Q: What are the target and the starting binder?

A: The target is general transcription and DNA repair factor IIH subunit TFB5, from Pleosporales: MVKAVKATLIKCDASIKAMLVDIDSKNGNEYIIEELDEEHLLVKDTKVNELKSRLNQMMKERLKEPESSDSE

The binder is a nanobody, numbered sequentially rather than by an antibody scheme: QVQLVESGGGLVQPGGSLRLSCAASGSDDPIPLMGWYRQAPGEQRESVASMYDDGATYYADSVKGRFTISRDNAKNTVALQMNSLKPEDTAVYYCHAIHRFMGVEFSYWGQGTQVTVSS

Predicted starting complex, target first:
Amino acid sequence: MVKAVKATLIKCDASIKAMLVDIDSKNGNEYIIEELDEEHLLVKDTKVNELKSRLNQMMKERLKEPESSDSE
Amino acid sequence: QVQLVESGGGLVQPGGSLRLSCAASGSDDPIPLMGWYRQAPGEQRESVASMYDDGATYYADSVKGRFTISRDNAKNTVALQMNSLKPEDTAVYYCHAIHRFMGVEFSYWGQGTQVTVSS
């Protein structure tokens, strides 16, 4: 009778959604319950903060990573 | 994690008043949008009133002039003053909040509080 997993609805642009899906796939699909449409996802309530942390880390790495730079 | 806790529902006679309150916890930043939805039995959930952190408001036509939304951004609380209540206002009222983080909008809902307007 009781639903086992509480969910948080997320809205974001398709590019950000792709990043979240990628994060999820690399972490054992433990964050995303369902992709609803192009801009909406359902995420496990208990994993929202962890997902935010992963996204923040990914964004920081992109800004600091010298992938296309010969900086030291 | 944002959590929403509602209070203030109950039973009231037509023409009466109630004040709903909702406190959001788990966010250091002001929440951009907070508001109230309601759902009567057999009906779809509908927006009642919303308020942005800059003070902009929205009201459904059915409640304009009778309901007033207010919020305290420092405490991330929102309240709904409901005056001149009618039997048609009977519903479960849900607190709703939208939080943004790095271009992602997170939508949060309270558990709901029952408002019953009956003689």

Q: Where do they meet?

A: The binder's CDR3 pairs with a target strand, Glu105 and Ser107 making backbone hydrogen bonds to target Lys11 and Leu9. Binder Phe101 and Met102 rest on the target helix carrying Lys52, Leu55, Asn56 and Met59, while Phe106 lies between strand and helix. All structures and changes in binding here are computed, not measured.

Q: What does Phe101Trp do in CDR3?

A: Predicted affinity falls. Phenylalanine packs against target Lys52 and Asn56, whereas tryptophan yields no reliable bound structure. The larger ring may fit poorly there.

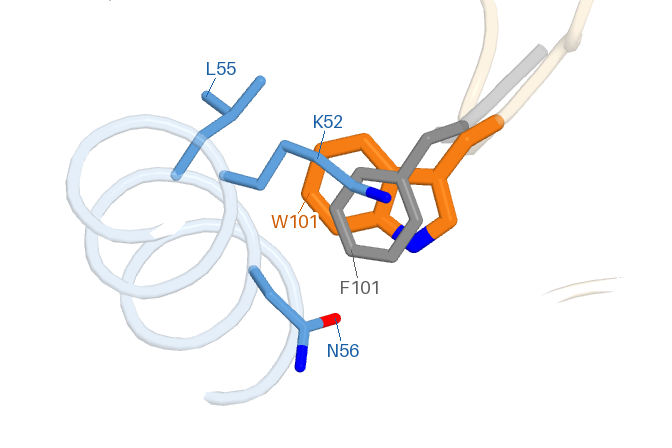
Phe101Trp near target Lys52, Leu55 and Asn56, with the old side chain gray, the new orange and target residues blue. Dashes in these pictures mark polar contacts in a single prediction; the discussion ignores those that don't recur across predictions.

Q: And Met102Trp with Glu105Leu?

A: The calculation disfavors the pair. Met102 originally touches target Leu55, Asn56 and Met59, and Glu105 lies against target Lys11. The variant cannot be placed confidently, and neither substitution can be blamed individually.

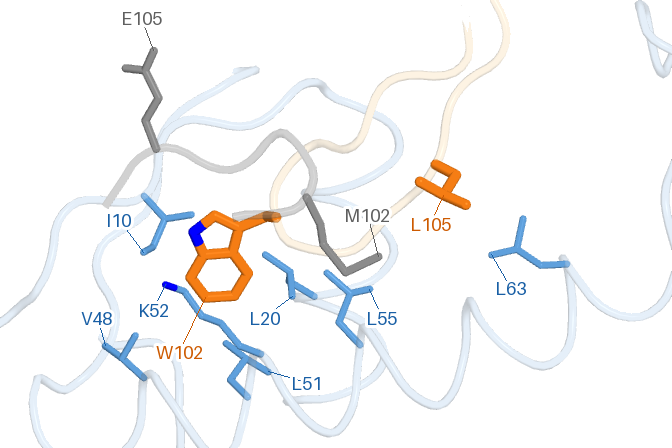
Met102Trp and Glu105Leu, with target Ile10, Lys52 and Leu55.

Q: What about Val104Ile, also in CDR3?

A: Predicted affinity is about the same. Isoleucine keeps valine's contacts with target Ile10 and Cys12 and reaches Ile16 and Leu20. This hydrophobic patch apparently accommodates the extra carbon without rewarding it, so valine stays.

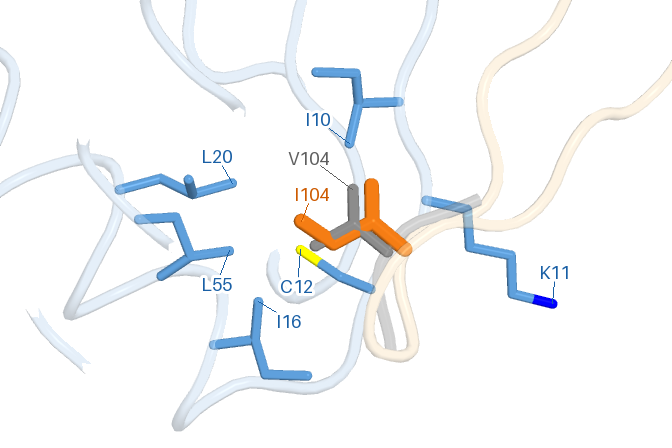
Val104Ile beside target Ile10, Cys12, Ile16 and Leu20.

Q: How do His99Phe and Phe101Val fare together?

A: Computed binding goes down, with no dependable bound arrangement. Phenylalanine cannot make His99's hydrogen bond to target Lys52, and valine offers less surface than Phe101. Either could contribute.

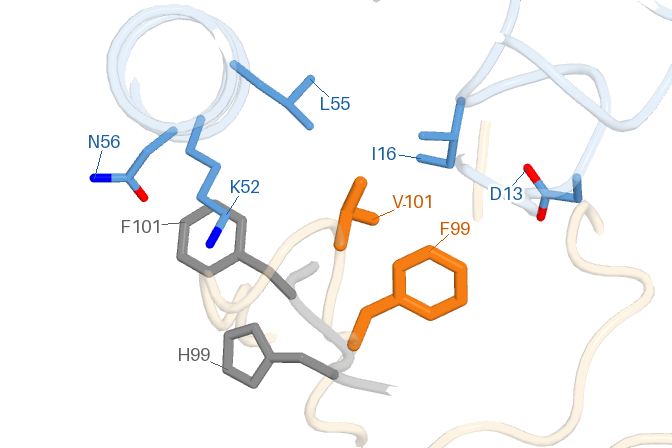
His99Phe and Phe101Val near target Lys52, Leu55 and Asn56.

Q: What happens with Ser107Lys?

A: The modelled interface deteriorates. Serine sits against target Leu9 in the strand pairing; with lysine, the binder's position is uncertain. A positive charge near target Lys11 might be unwelcome.

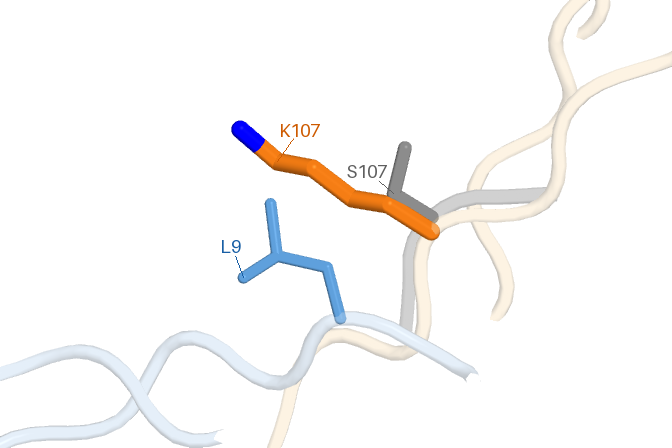
Ser107Lys beside target Leu9.

Q: And Phe101Met?

A: Predicted affinity is lower. The ring's packing on target Lys52 and Asn56 gives way to an unresolved placement, suggesting that a flexible hydrophobic chain is a poor stand-in.

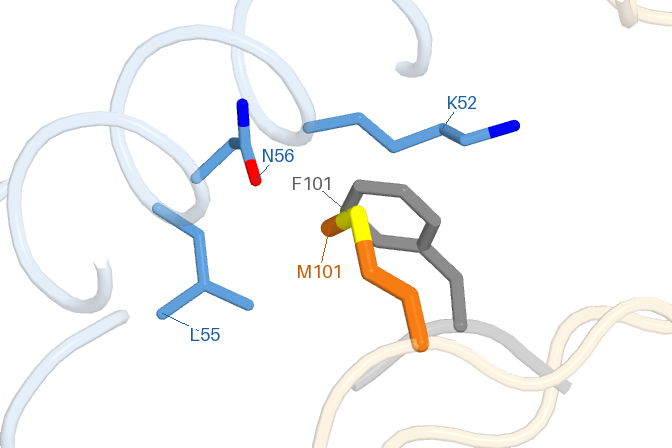
Phe101Met near target Lys52, Leu55 and Asn56.

Q: What does Tyr108Ile do at the end of CDR3?

A: Predicted affinity rises, and this becomes the working design. Tyrosine packs against target Thr8, which isoleucine only grazes, so the contacts do not explain the gain.

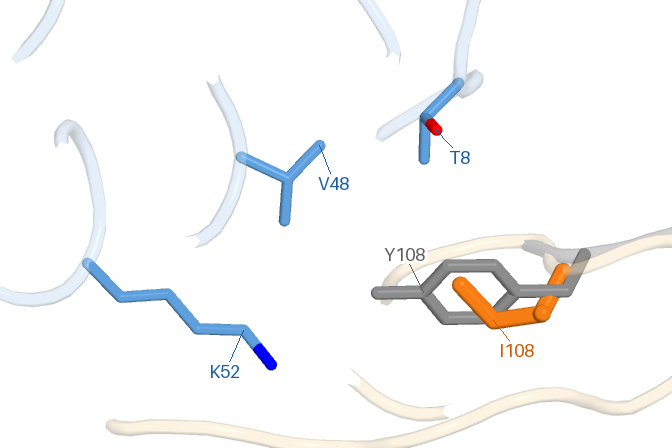
Tyr108Ile with target Thr8, Val48 and Lys52.

Q: What about Pro32Val in CDR1?

A: The calculation favors it, and it joins Ile108 in the working design. Neither proline nor valine touches the target consistently, but binder Asp29 gains a salt bridge to target Lys52. Removing proline's backbone constraint may let CDR1 bring that charge into reach.

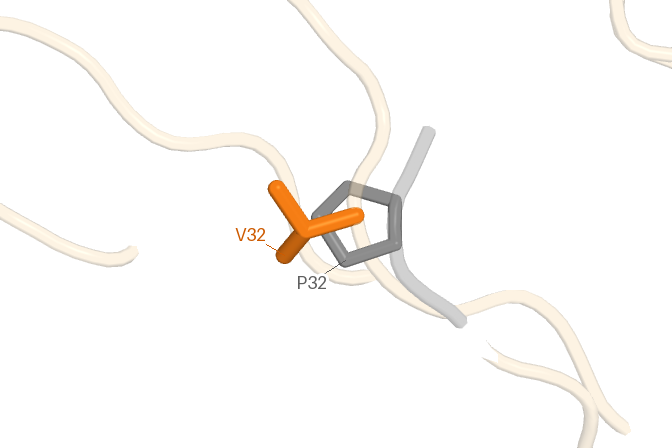
Pro32Val, with no target residue close enough to draw.

Q: And Val104Tyr?

A: Computed binding goes down sharply. Valine now nestles against target Ile10, Cys12 and Leu20, while tyrosine leaves no trustworthy bound structure. Its ring is probably too bulky for this patch.

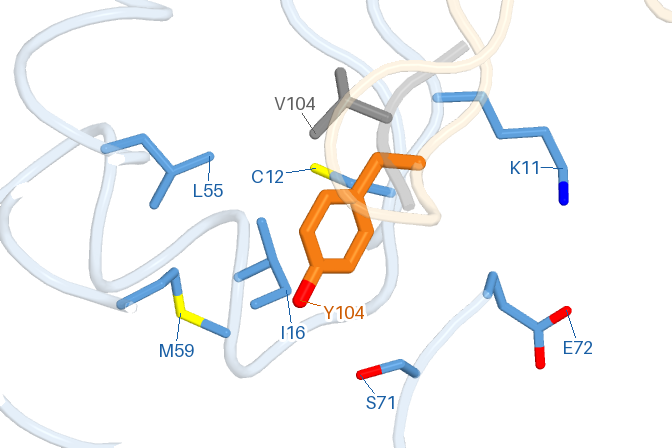
Val104Tyr near target Lys11, Cys12, Ile16 and Leu55.

Q: What follows from Phe101Gly?

A: Predicted affinity is far lower. Packing on target Lys52 and Asn56 disappears, as does framework Gln1's contact with target Val48. Glycine may also loosen the loop.

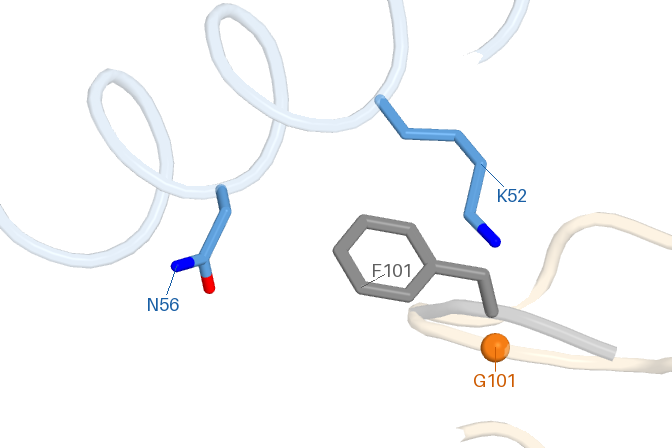
Phe101Gly near target Lys52 and Asn56.

Q: How does Gly103Pro fare in CDR3?

A: The modelled interface deteriorates severely. Glycine brushes target Lys11, Cys12 and Ile16; proline packs on Ile16 alone. The loop may need a backbone shape that glycine permits and proline forbids.

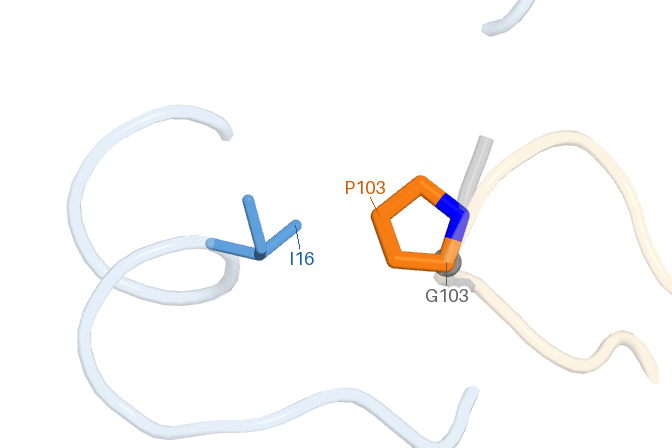
Gly103Pro beside target Ile16.

Q: What about Phe101Asp with Ser107Phe?

A: Computed binding is essentially unchanged, and neither is kept. Aspartate forms a salt bridge with target Lys52 but loses Asn56. Phe107 retains the backbone bond and packing with target Leu9, adding Ile10 and Lys11. Binder Met102 also reaches Lys52, while His99 loses its hydrogen bond there. Gains and losses may cancel.

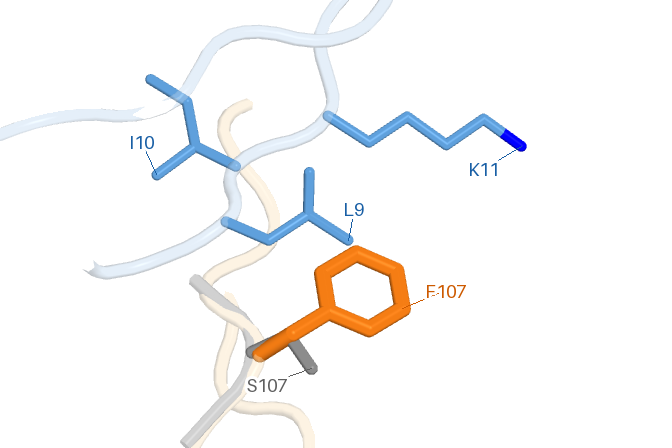
Ser107Phe beside target Leu9, Ile10 and Lys11.

Q: And Phe101Ser?

A: Predicted affinity falls. Serine scarcely reaches target Lys52 and misses Asn56. Again binder Met102 gains contact with Lys52 and His99 loses its bond, but here there is no new salt bridge or added ring that might compensate.

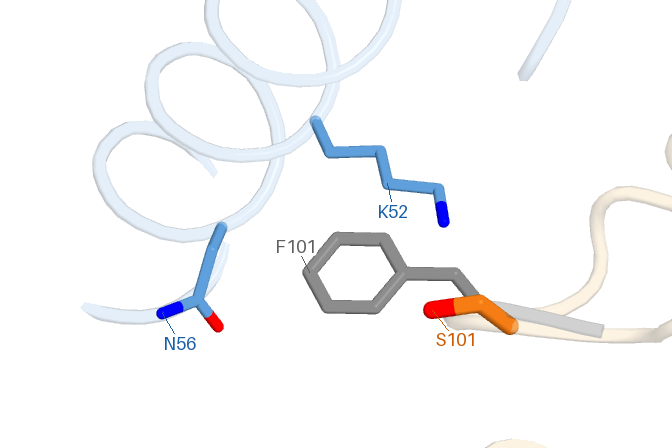
Phe101Ser near target Lys52 and Asn56.

Q: What does Phe106Met do?

A: It is disfavored by the calculation. Methionine touches the same target residues, Thr8, Ile10, Val48 and Lys52, yet binder His99 loses its bond to Lys52 and Ser107 its packing on Leu9. The rigid ring may hold its neighbors in place.

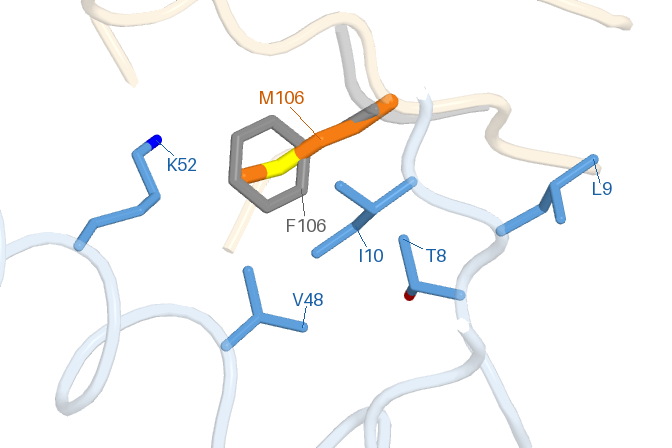
Phe106Met among target Thr8, Ile10, Val48 and Lys52.

Q: And Val104Thr?

A: Computed binding goes down. Threonine keeps target Ile10 and Cys12 but loses Leu20. Its shape resembles valine's, so the likely cost is a hydroxyl in hydrophobic surroundings.

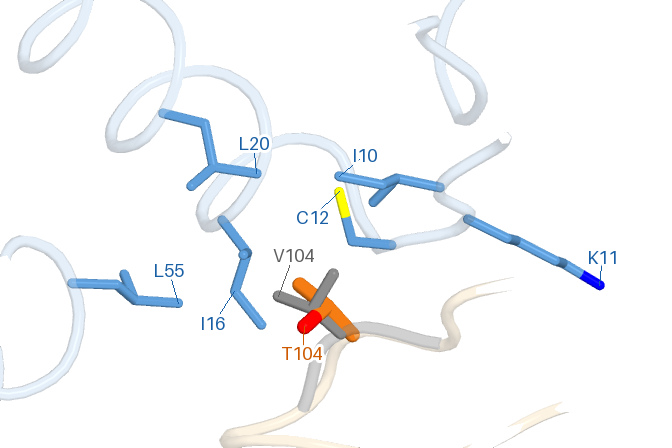
Val104Thr beside target Ile10, Cys12 and Leu20.

Q: What about Met102Leu with Ile108Tyr?

A: The modelled interface improves, and both enter the working design. Leucine keeps target Leu55 and Asn56 but gives up Met59, while the restored tyrosine packs on target Thr8 again. Binder Gln1 and His99 lose their contacts with target Val48 and Lys52. Since isoleucine was favored at 108 earlier, leucine may supply the gain, but it is never tested alone.

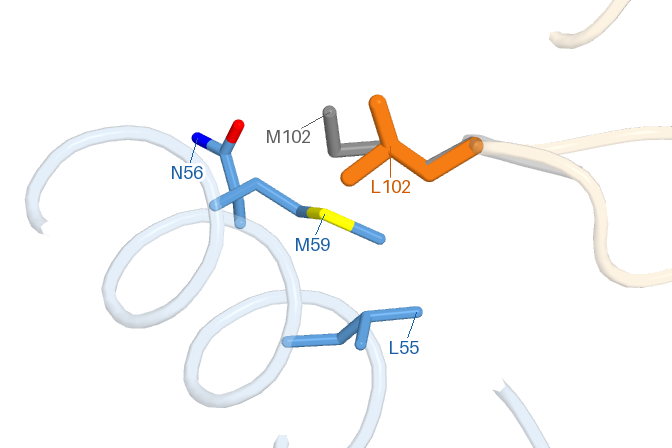
Met102Leu beside target Leu55, Asn56 and Met59.

Q: How do Phe101Leu and Leu102Tyr fare?

A: Predicted affinity falls steeply. Leu101 adds target Leu55 to Lys52 and Asn56, and Tyr102 trades Leu55 for Met59. Binder Val104 shifts from target Ile10 to Leu55, and Tyr108 gains a hydrogen bond to Lys52. Despite the new contacts, the loop may sit less well against the strand.

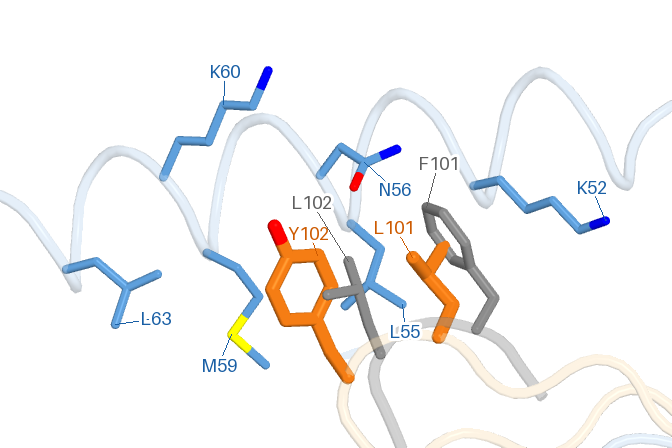
Phe101Leu and Leu102Tyr near target Lys52, Leu55, Asn56 and Met59.

Q: And Leu102Tyr with Glu105Trp?

A: The calculation strongly disfavors them. Leu102 packs on target Leu55 and Asn56, and Glu105 pairs with the backbone of target Lys11; the variant has no convincing bound arrangement. Added bulk at either position could be responsible.

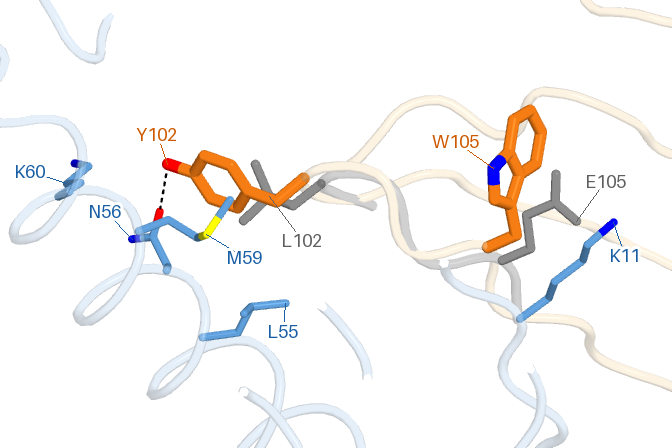
Leu102Tyr and Glu105Trp near target Lys11, Leu55 and Asn56.

Q: Which design is best overall?

A: The one carrying Pro32Val and Met102Leu, with position 108 back to tyrosine. Its predicted affinity is far higher than the starting design's, though the modelled interface is only moderately confident.

Its sequence is: QVQLVESGGGLVQPGGSLRLSCAASGSDDPIVLMGWYRQAPGEQRESVASMYDDGATYYADSVKGRFTISRDNAKNTVALQMNSLKPEDTAVYYCHAIHRFLGVEFSYWGQGTQVTVSS

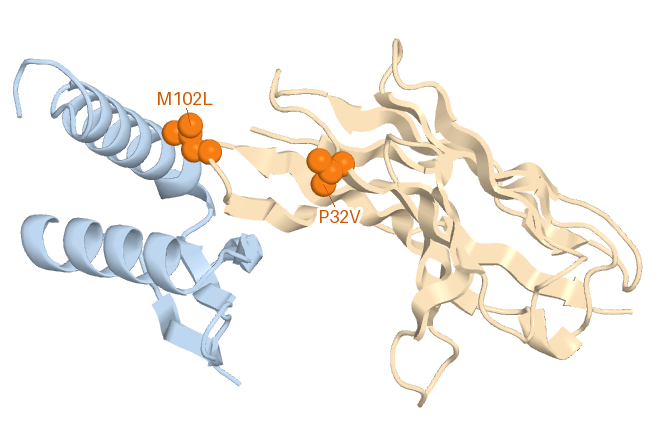
The final complex, with the target pale blue, the binder pale orange and side chains that differ from the start as orange spheres.

Q: What does this target want from a binder?

A: The predictions favor a CDR3 paired with the target strand through the backbones of binder positions 105 and 107, and nonpolar side chains around that pairing. They prefer phenylalanine at 106, between strand and helix, and valine or isoleucine at 104, against target Ile10 and Cys12. Along the helix they favor Phe101 and, less certainly, Leu102; aspartate at 101 breaks even only in a variant also carrying Phe107. In CDR1, they favor Val32, which accompanies a salt bridge from binder Asp29 to target Lys52. Position 108 accepts tyrosine or isoleucine.

They argue against proline at 103, tyrosine or threonine at 104, methionine at 106, lysine at 107, and tryptophan, methionine, glycine or serine at 101. Large aromatics at 102 also look unpromising, though they appear only alongside other substitutions.